# A nanobody against a bacterial ferredoxin subunit

The starting design was a nanobody (VHH) of 114 residues, modelled against the ferredoxin subunit of a non-heme iron oxygenase from a Betaproteobacteria bacterium. All structures and binding effects here were predicted by computation, and none was measured.

Target: MNETLLTICRTDEVPVGGVIKAETNGLVVAVFNLGGRFFVTDDHCTHGPGSLSEGFVDGDEIECDFHNGRFHIPTGAVAGPPCTIPLPTYAVKIIEDQVCIDPTPRIVA

Starting design: QVQLVESGGGLVQAGGSLRLSCAASGSISSAKRMGWYRQAPGKQRELVAAIARDGRINYADSVKGRFTLSRDNAKNTVYLQMNSLKPEDTAVYYCNVLIGKLYWGQGTQVTVSS

Residues are numbered sequentially along each chain, not by an antibody scheme. The binder's framework residues Tyr37, Gln44, Arg45, Leu47 and Trp104 lay against target Pro15, Val16 and Gly17. Its CDR2 loop covered target Phe56, while Lys32 and Arg33 of CDR1 and Leu98 of CDR3 met the region around target Glu54. Each mutant was made from, and compared with, the best design so far, called the incumbent.

1. The first mutant had alanine in place of Leu98, serine in place of Lys101 and glutamine in place of Leu102, all in CDR3. Only Leu98 had made steady contact, resting against target Glu54. With these edits the complex was predicted to be more stable, and the mutant became the incumbent. Ala98 still met Glu54, Ser101 grazed it, and Gln102 hydrogen-bonded to the backbone of target Val19. Binder Gln44 exchanged its bond to target Asn33 for bonds to the Thr11 and Val14 backbone, while binder Lys32 lost its salt bridge to Glu54. Smaller or more polar side chains may have seated the loop better, though no edit was isolated.

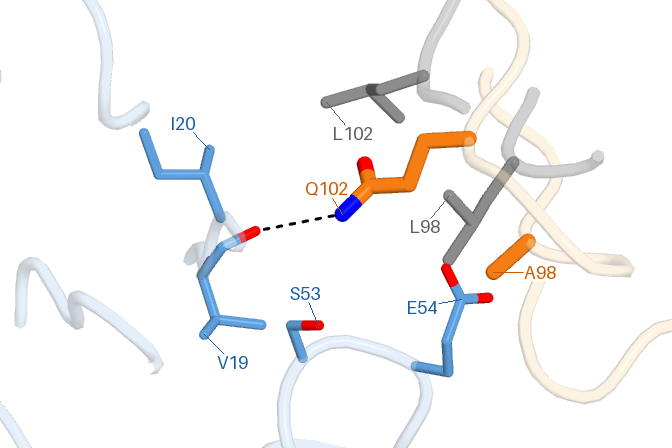
Glutamine in place of Leu102 and alanine in place of Leu98 near target Val19 and Glu54, with old side chains gray, new ones orange and target residues blue. Here and below, any dashes link polar atoms that lie close in one sampled model; the discussion ignores those that don't recur across predictions.

2. Arginine was put in place of both Ala50, which grazed target Phe56, and Gln102, which bonded to target Val19. The modelled interface was far worse than the incumbent's, and the edits were dropped. No reliable pose emerged. A long, charged side chain may not have fitted the space that Ala50 occupied.

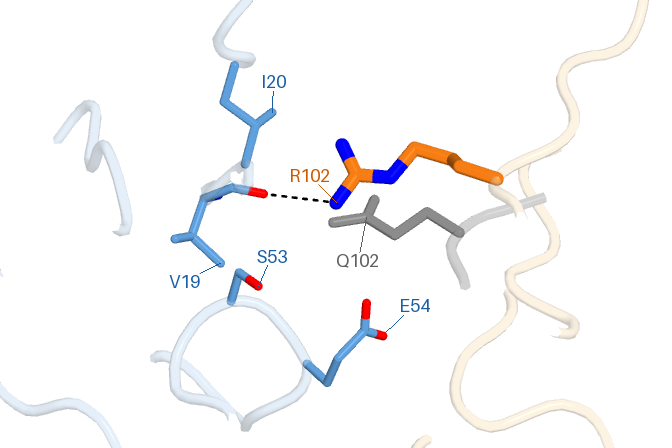
Arginine in place of Gln102, with target Val19, Ile20, Ser53 and Glu54.

3. This mutant carried histidine in place of Arg33, threonine in place of Ala52 and aspartate in place of Ser101. Arg33 had bonded to the backbone of target Ser53 and Gly55 and, like Ala52, lain against target Phe56; Ser101 had brushed target Glu54. The computed outcome was strongly negative for binding, and the incumbent stood. The binder could not be placed with confidence. Histidine lacks arginine's reach, threonine adds a branch and aspartate could repel Glu54, so any of the three might have contributed.

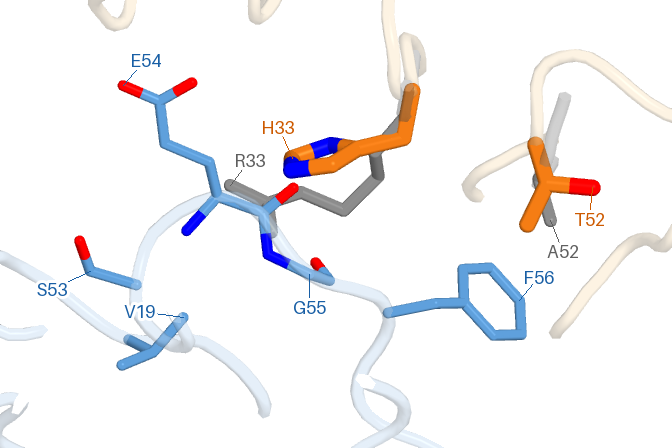
Histidine in place of Arg33 and threonine in place of Ala52, with target Ser53, Gly55 and Phe56.

4. Lysine returned in place of Ser101, at the edge of target Glu54, and proline went in place of Gln102, the partner of target Val19. These edits probably left the binder holding less tightly, and were not kept. Lys101 only grazed Glu54, Pro102 made no lasting contact, and binder Trp104 came away from target Pro15. Proline cannot donate a hydrogen bond and restricts the backbone, which may have disturbed the end of CDR3.

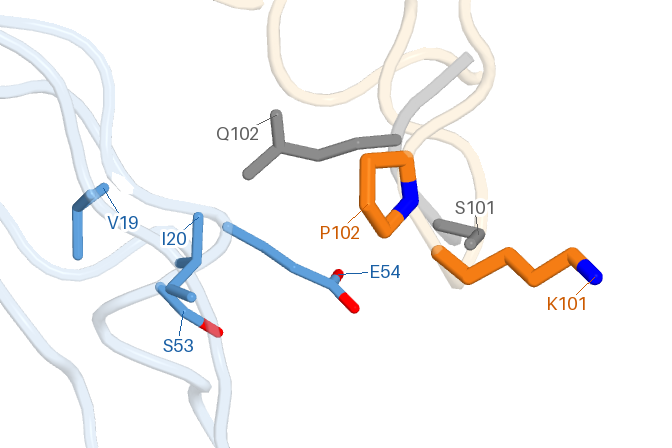
Proline in place of Gln102 and lysine in place of Ser101, with target Val19 and Glu54.

5. Alanine was introduced in place of Arg56 and of Ile57 in CDR2. Arg56 had formed a salt bridge with target Glu63, despite the nearby positive charge of target Arg70, and Ile57 had lightly touched target Phe56. The resulting complex was predicted to be much less stable, and the mutant was set aside. Both alanines merely skimmed Phe56. Loss of the salt bridge was the likeliest cause, although Ile57 may also have supported the loop.

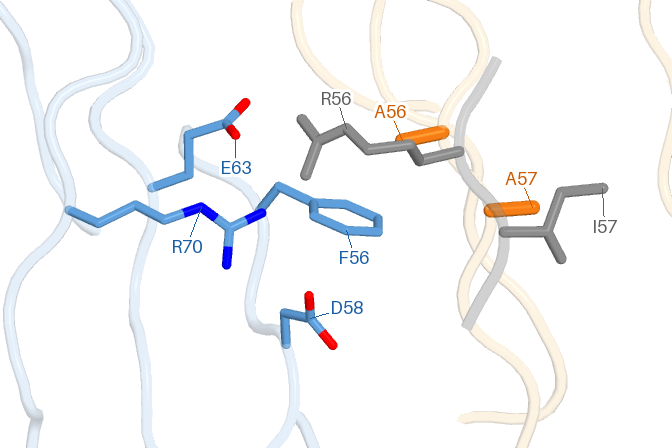
Alanine in place of Arg56 and Ile57, with target Phe56, Asp58, Glu63 and Arg70.

6. Isoleucine in place of Lys32 was combined with leucine in place of Arg56. The old residues had formed salt bridges with target Asp65 and Glu63, respectively. The predicted interface was far poorer, and the incumbent remained. No dependable binding arrangement was found. Hydrocarbon side chains cannot pair with carboxylates, so the binder had presumably lost two anchors on an acidic surface.

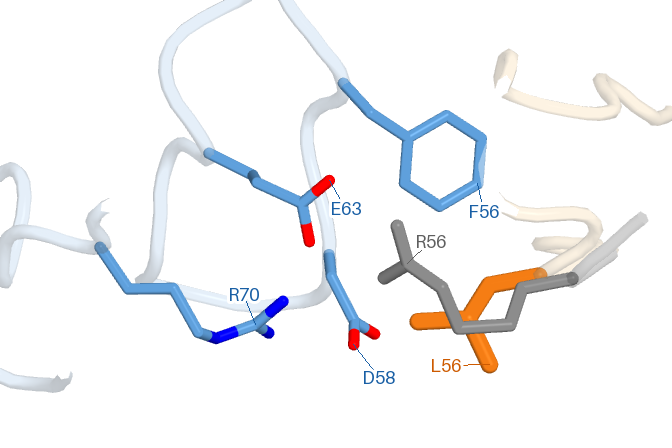
Leucine in place of Arg56, with the mutant laid onto the earlier design's pose beside target Phe56, Asp58, Glu63 and Arg70.

7. Aspartate went in place of Ala98, which rested on target Glu54, and tyrosine in place of Ser101, which grazed it. The computed effect on binding was negative, and neither edit was retained. Neither new residue held a contact. Binder Lys32 regained its salt bridge to Glu54 but no longer lay against target Asp65, and binder Gln44 lost its bonds to target Thr11 and Val14. Repulsion from Asp98 or the bulk of Tyr101 may have shifted the binder.

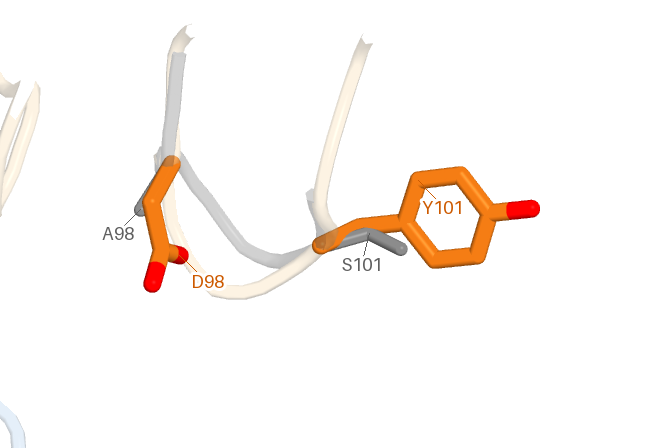
Aspartate in place of Ala98 and tyrosine in place of Ser101, with the old binder laid onto the new pose and no target residue near enough to draw.

8. The edits were phenylalanine in place of Ala50, asparagine in place of Ser101 and valine in place of Gln102. The old residues had brushed target Phe56, brushed target Glu54 and bonded to target Val19, in that order. The mutant was expected to bind far less tightly and was discarded. Its pose was uncertain. As in mutant 2, a large residue at position 50 suggested crowding, but both mutants had also given up Gln102.

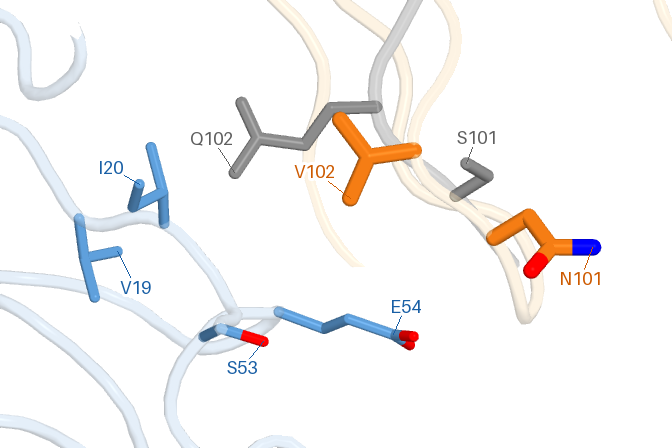
Valine in place of Gln102 and asparagine in place of Ser101, with target Val19 and Glu54.

9. Histidine was tried in place of Asn58, with alanine in place of Gly100. Asn58 had lain against target Phe56 and bonded to the backbone of target Val57; Gly100 had grazed target Glu54. The complex was predicted to be less stable, so the incumbent was unchanged. Ala100 still grazed Glu54, and His58 kept the Phe56 contact but not the hydrogen bond. The ring probably could not reproduce the geometry of asparagine's amide.

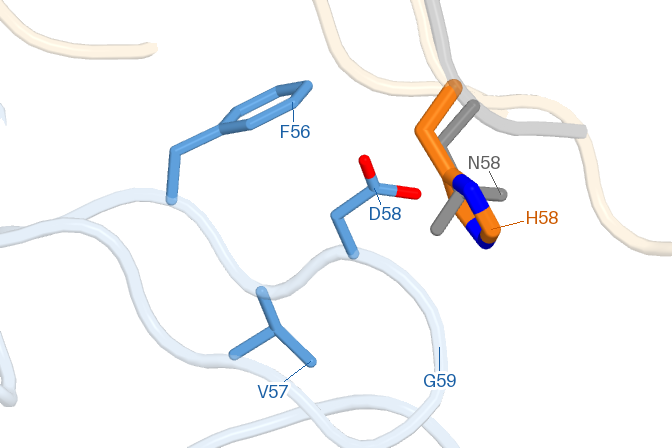
Histidine in place of Asn58, with target Phe56, Val57, Asp58 and Gly59.

10. Isoleucine in place of Lys32, the salt-bridge partner of target Asp65, was now paired with arginine in place of Ser101, beside target Glu54. The modelled interface was worse than the incumbent's, and the pair was dropped. Ile32 touched Asp65 without pairing with its charge, and Arg101 formed no compensating bridge. The pose survived, suggesting that the edit to Arg56 had contributed to the larger loss in mutant 6.

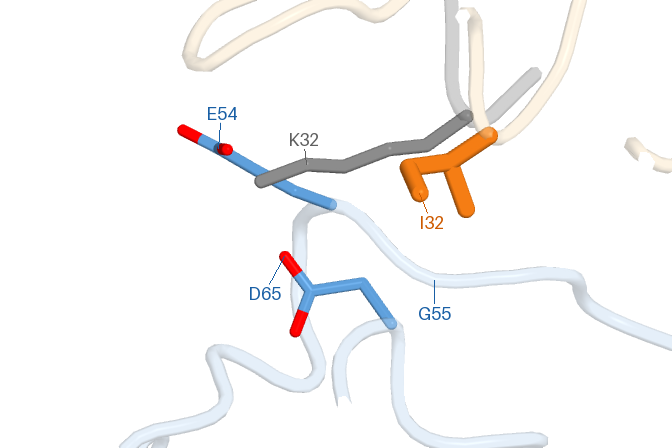
Isoleucine in place of Lys32, with target Glu54, Gly55 and Asp65.

11. Serine was placed in CDR2 twice, in place of Ala52, which rested on target Phe56, and in place of Asp54, which lay close to the like charge of target Glu63. The computed outcome was positive for binding, and this mutant became the incumbent. Ser52 kept the Phe56 contact, and Ser54 barely reached Glu63. Binder Arg56 gained a second salt bridge, to target Asp58, and binder Lys32 settled against target Glu54. Relief of repulsion between the two carboxylates was the most plausible explanation.

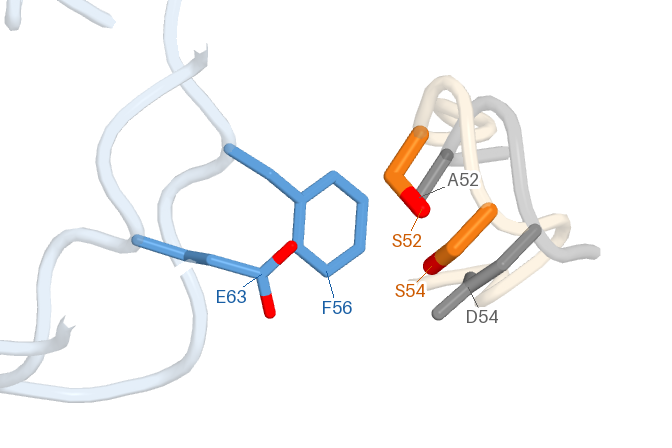
Serine in place of Ala52 and Asp54, with target Phe56 and Glu63.

12. Glutamate went in place of Ser52, against target Phe56, and aspartate in place of Ser101, whose backbone now bonded to target Glu54. Predicted binding was much weaker, and the edits were not carried forward. Glu52 still touched Phe56 but brought its charge close to target Glu63, while Asp101 lost contact. Binder Lys32, Arg33 and Gln44 each lost an interaction too. Adding acids to this acidic face probably introduced repulsion.

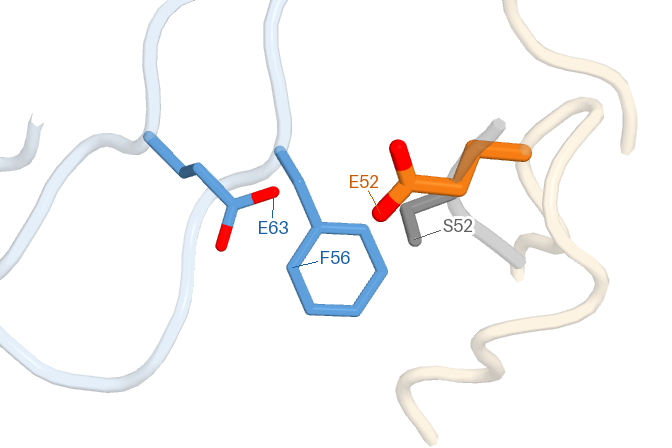
Glutamate in place of Ser52, with target Phe56 and Glu63.

13. Lysine in place of Ala98 was combined with arginine in place of Gly100. Ala98 had rested on target Glu54, and the Gly100 backbone had bonded to it. The complex was expected to be less stable, and the incumbent stayed. Lys98 did form a salt bridge with Glu54, but Arg100 lost the backbone bond. Binder Lys32 no longer lay against target Glu54 or Asp65, and binder Arg33 moved a backbone-directed bond from target Ser53 to Glu54. The new charge pair apparently did not repay the disturbance caused by two long side chains.

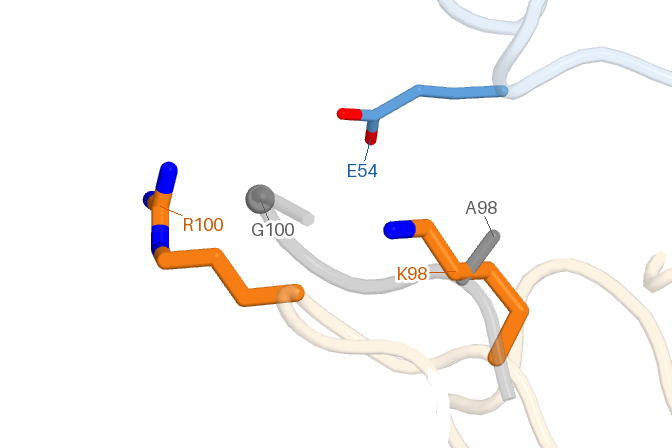
Lysine in place of Ala98 and arginine in place of Gly100, with target Glu54.

14. Alanine returned in place of Ser52, against target Phe56, and proline went in place of Ile99, which only brushed target Glu54. The predicted interface was better, and the mutant became the incumbent. Both new residues kept their predecessors' contacts, while binder Lys32 no longer lay against target Glu54 or Asp65 and binder Arg33 lost its bond to target Ser53. The contacts did not explain the gain. Proline may have stiffened CDR3, or alanine may have suited the aromatic ring better.

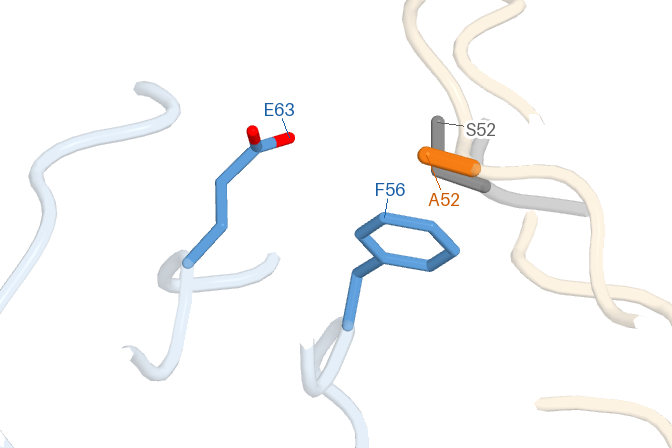
Alanine in place of Ser52, with target Phe56 and Glu63.

15. This mutant had valine in place of Ile51, aspartate in place of Asn58 and valine in place of Pro99. Ile51 and Pro99 had grazed target Phe56 and Glu54, respectively, while Asn58 had touched Phe56 and bonded to target Val57. The computed effect on binding was strongly negative, and the incumbent was retained. No trustworthy pose was obtained. Aspartate lacks asparagine's hydrogen-bond donor and would have added an acid near target Asp58, though the valines could also have mattered.

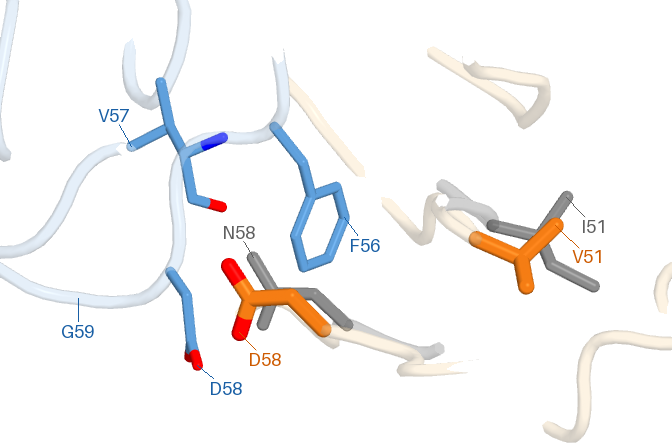
Aspartate in place of Asn58 and valine in place of Ile51, with target Phe56, Val57 and Asp58.

16. Asparagine went in place of Arg33 and phenylalanine in place of Ala52. Both old residues had lain against target Phe56, and Arg33 had bonded to the backbone of target Gly55. The mutant probably bound far less tightly and was not kept. Asn33 bonded to the backbone of target Glu54 instead, and Phe52 touched Gly55 and Phe56. Farther away, binder Gln44 traded target Thr11 and Val14 for target Asn33, and binder Arg45 no longer lay against target Pro15. The shorter residue at 33 and the larger one at 52 may together have tilted the binder.

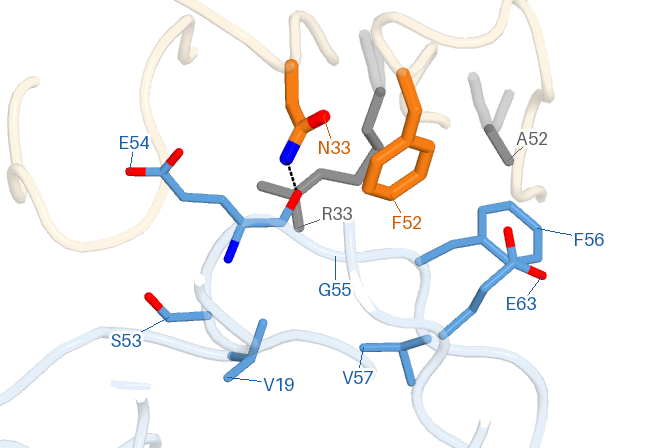
Asparagine in place of Arg33 and phenylalanine in place of Ala52, with target Glu54, Gly55 and Phe56.

The best design overall was mutant 14, with a confidently modelled interface and a predicted ranking far above the start. It retained serine in place of Asp54, alanine in place of Leu98, proline in place of Ile99, serine in place of Lys101 and glutamine in place of Leu102.

Final design: QVQLVESGGGLVQAGGSLRLSCAASGSISSAKRMGWYRQAPGKQRELVAAIARSGRINYADSVKGRFTLSRDNAKNTVYLQMNSLKPEDTAVYYCNVAPGSQYWGQGTQVTVSS

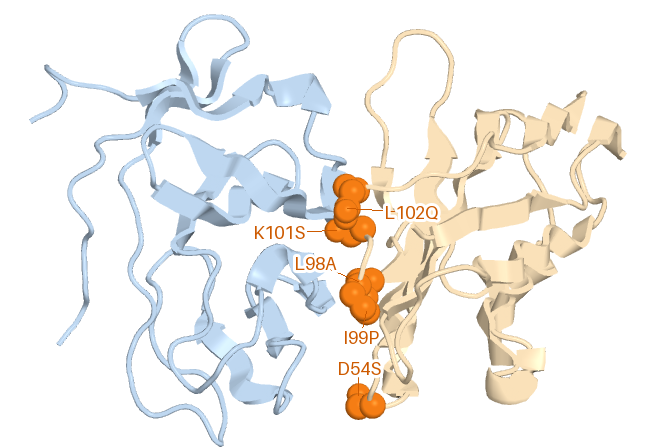
The whole final complex, with the target pale blue, the binder pale orange and the side chains that differ from the start as orange spheres.

The predictions favored a binder that held two patches. At the first, framework Tyr37, Arg45 and Trp104 enclosed target Pro15, the backbone of Arg45 and Leu47 paired with target Val16, and Gln44 bonded to target Thr11 and Val14. These binder positions were never edited, so their role was inferred from contacts alone.

At the second, target Phe56 was best surrounded by Arg33, a small residue at 52, Arg56 and Asn58. Arg33 and Asn58 also supplied hydrogen bonds to the target backbone, and Arg56 bridged target Asp58 and Glu63. The models preferred a neutral residue at 54 and a compact Ala98, Pro99, Gly100 and Ser101 beside target Glu54, with which Ser101 formed hydrogen bonds.

Because edits came in groups, the cautions are also inferences. The predictions disfavored bulk at 50 and 52, new acids at 52, 58, 98 or 101, and the removal of Lys32, Arg33, Arg56 or Gln102. Although this target face was acidic, the mutants that added lysine or arginine to CDR3 were all predicted to bind less well.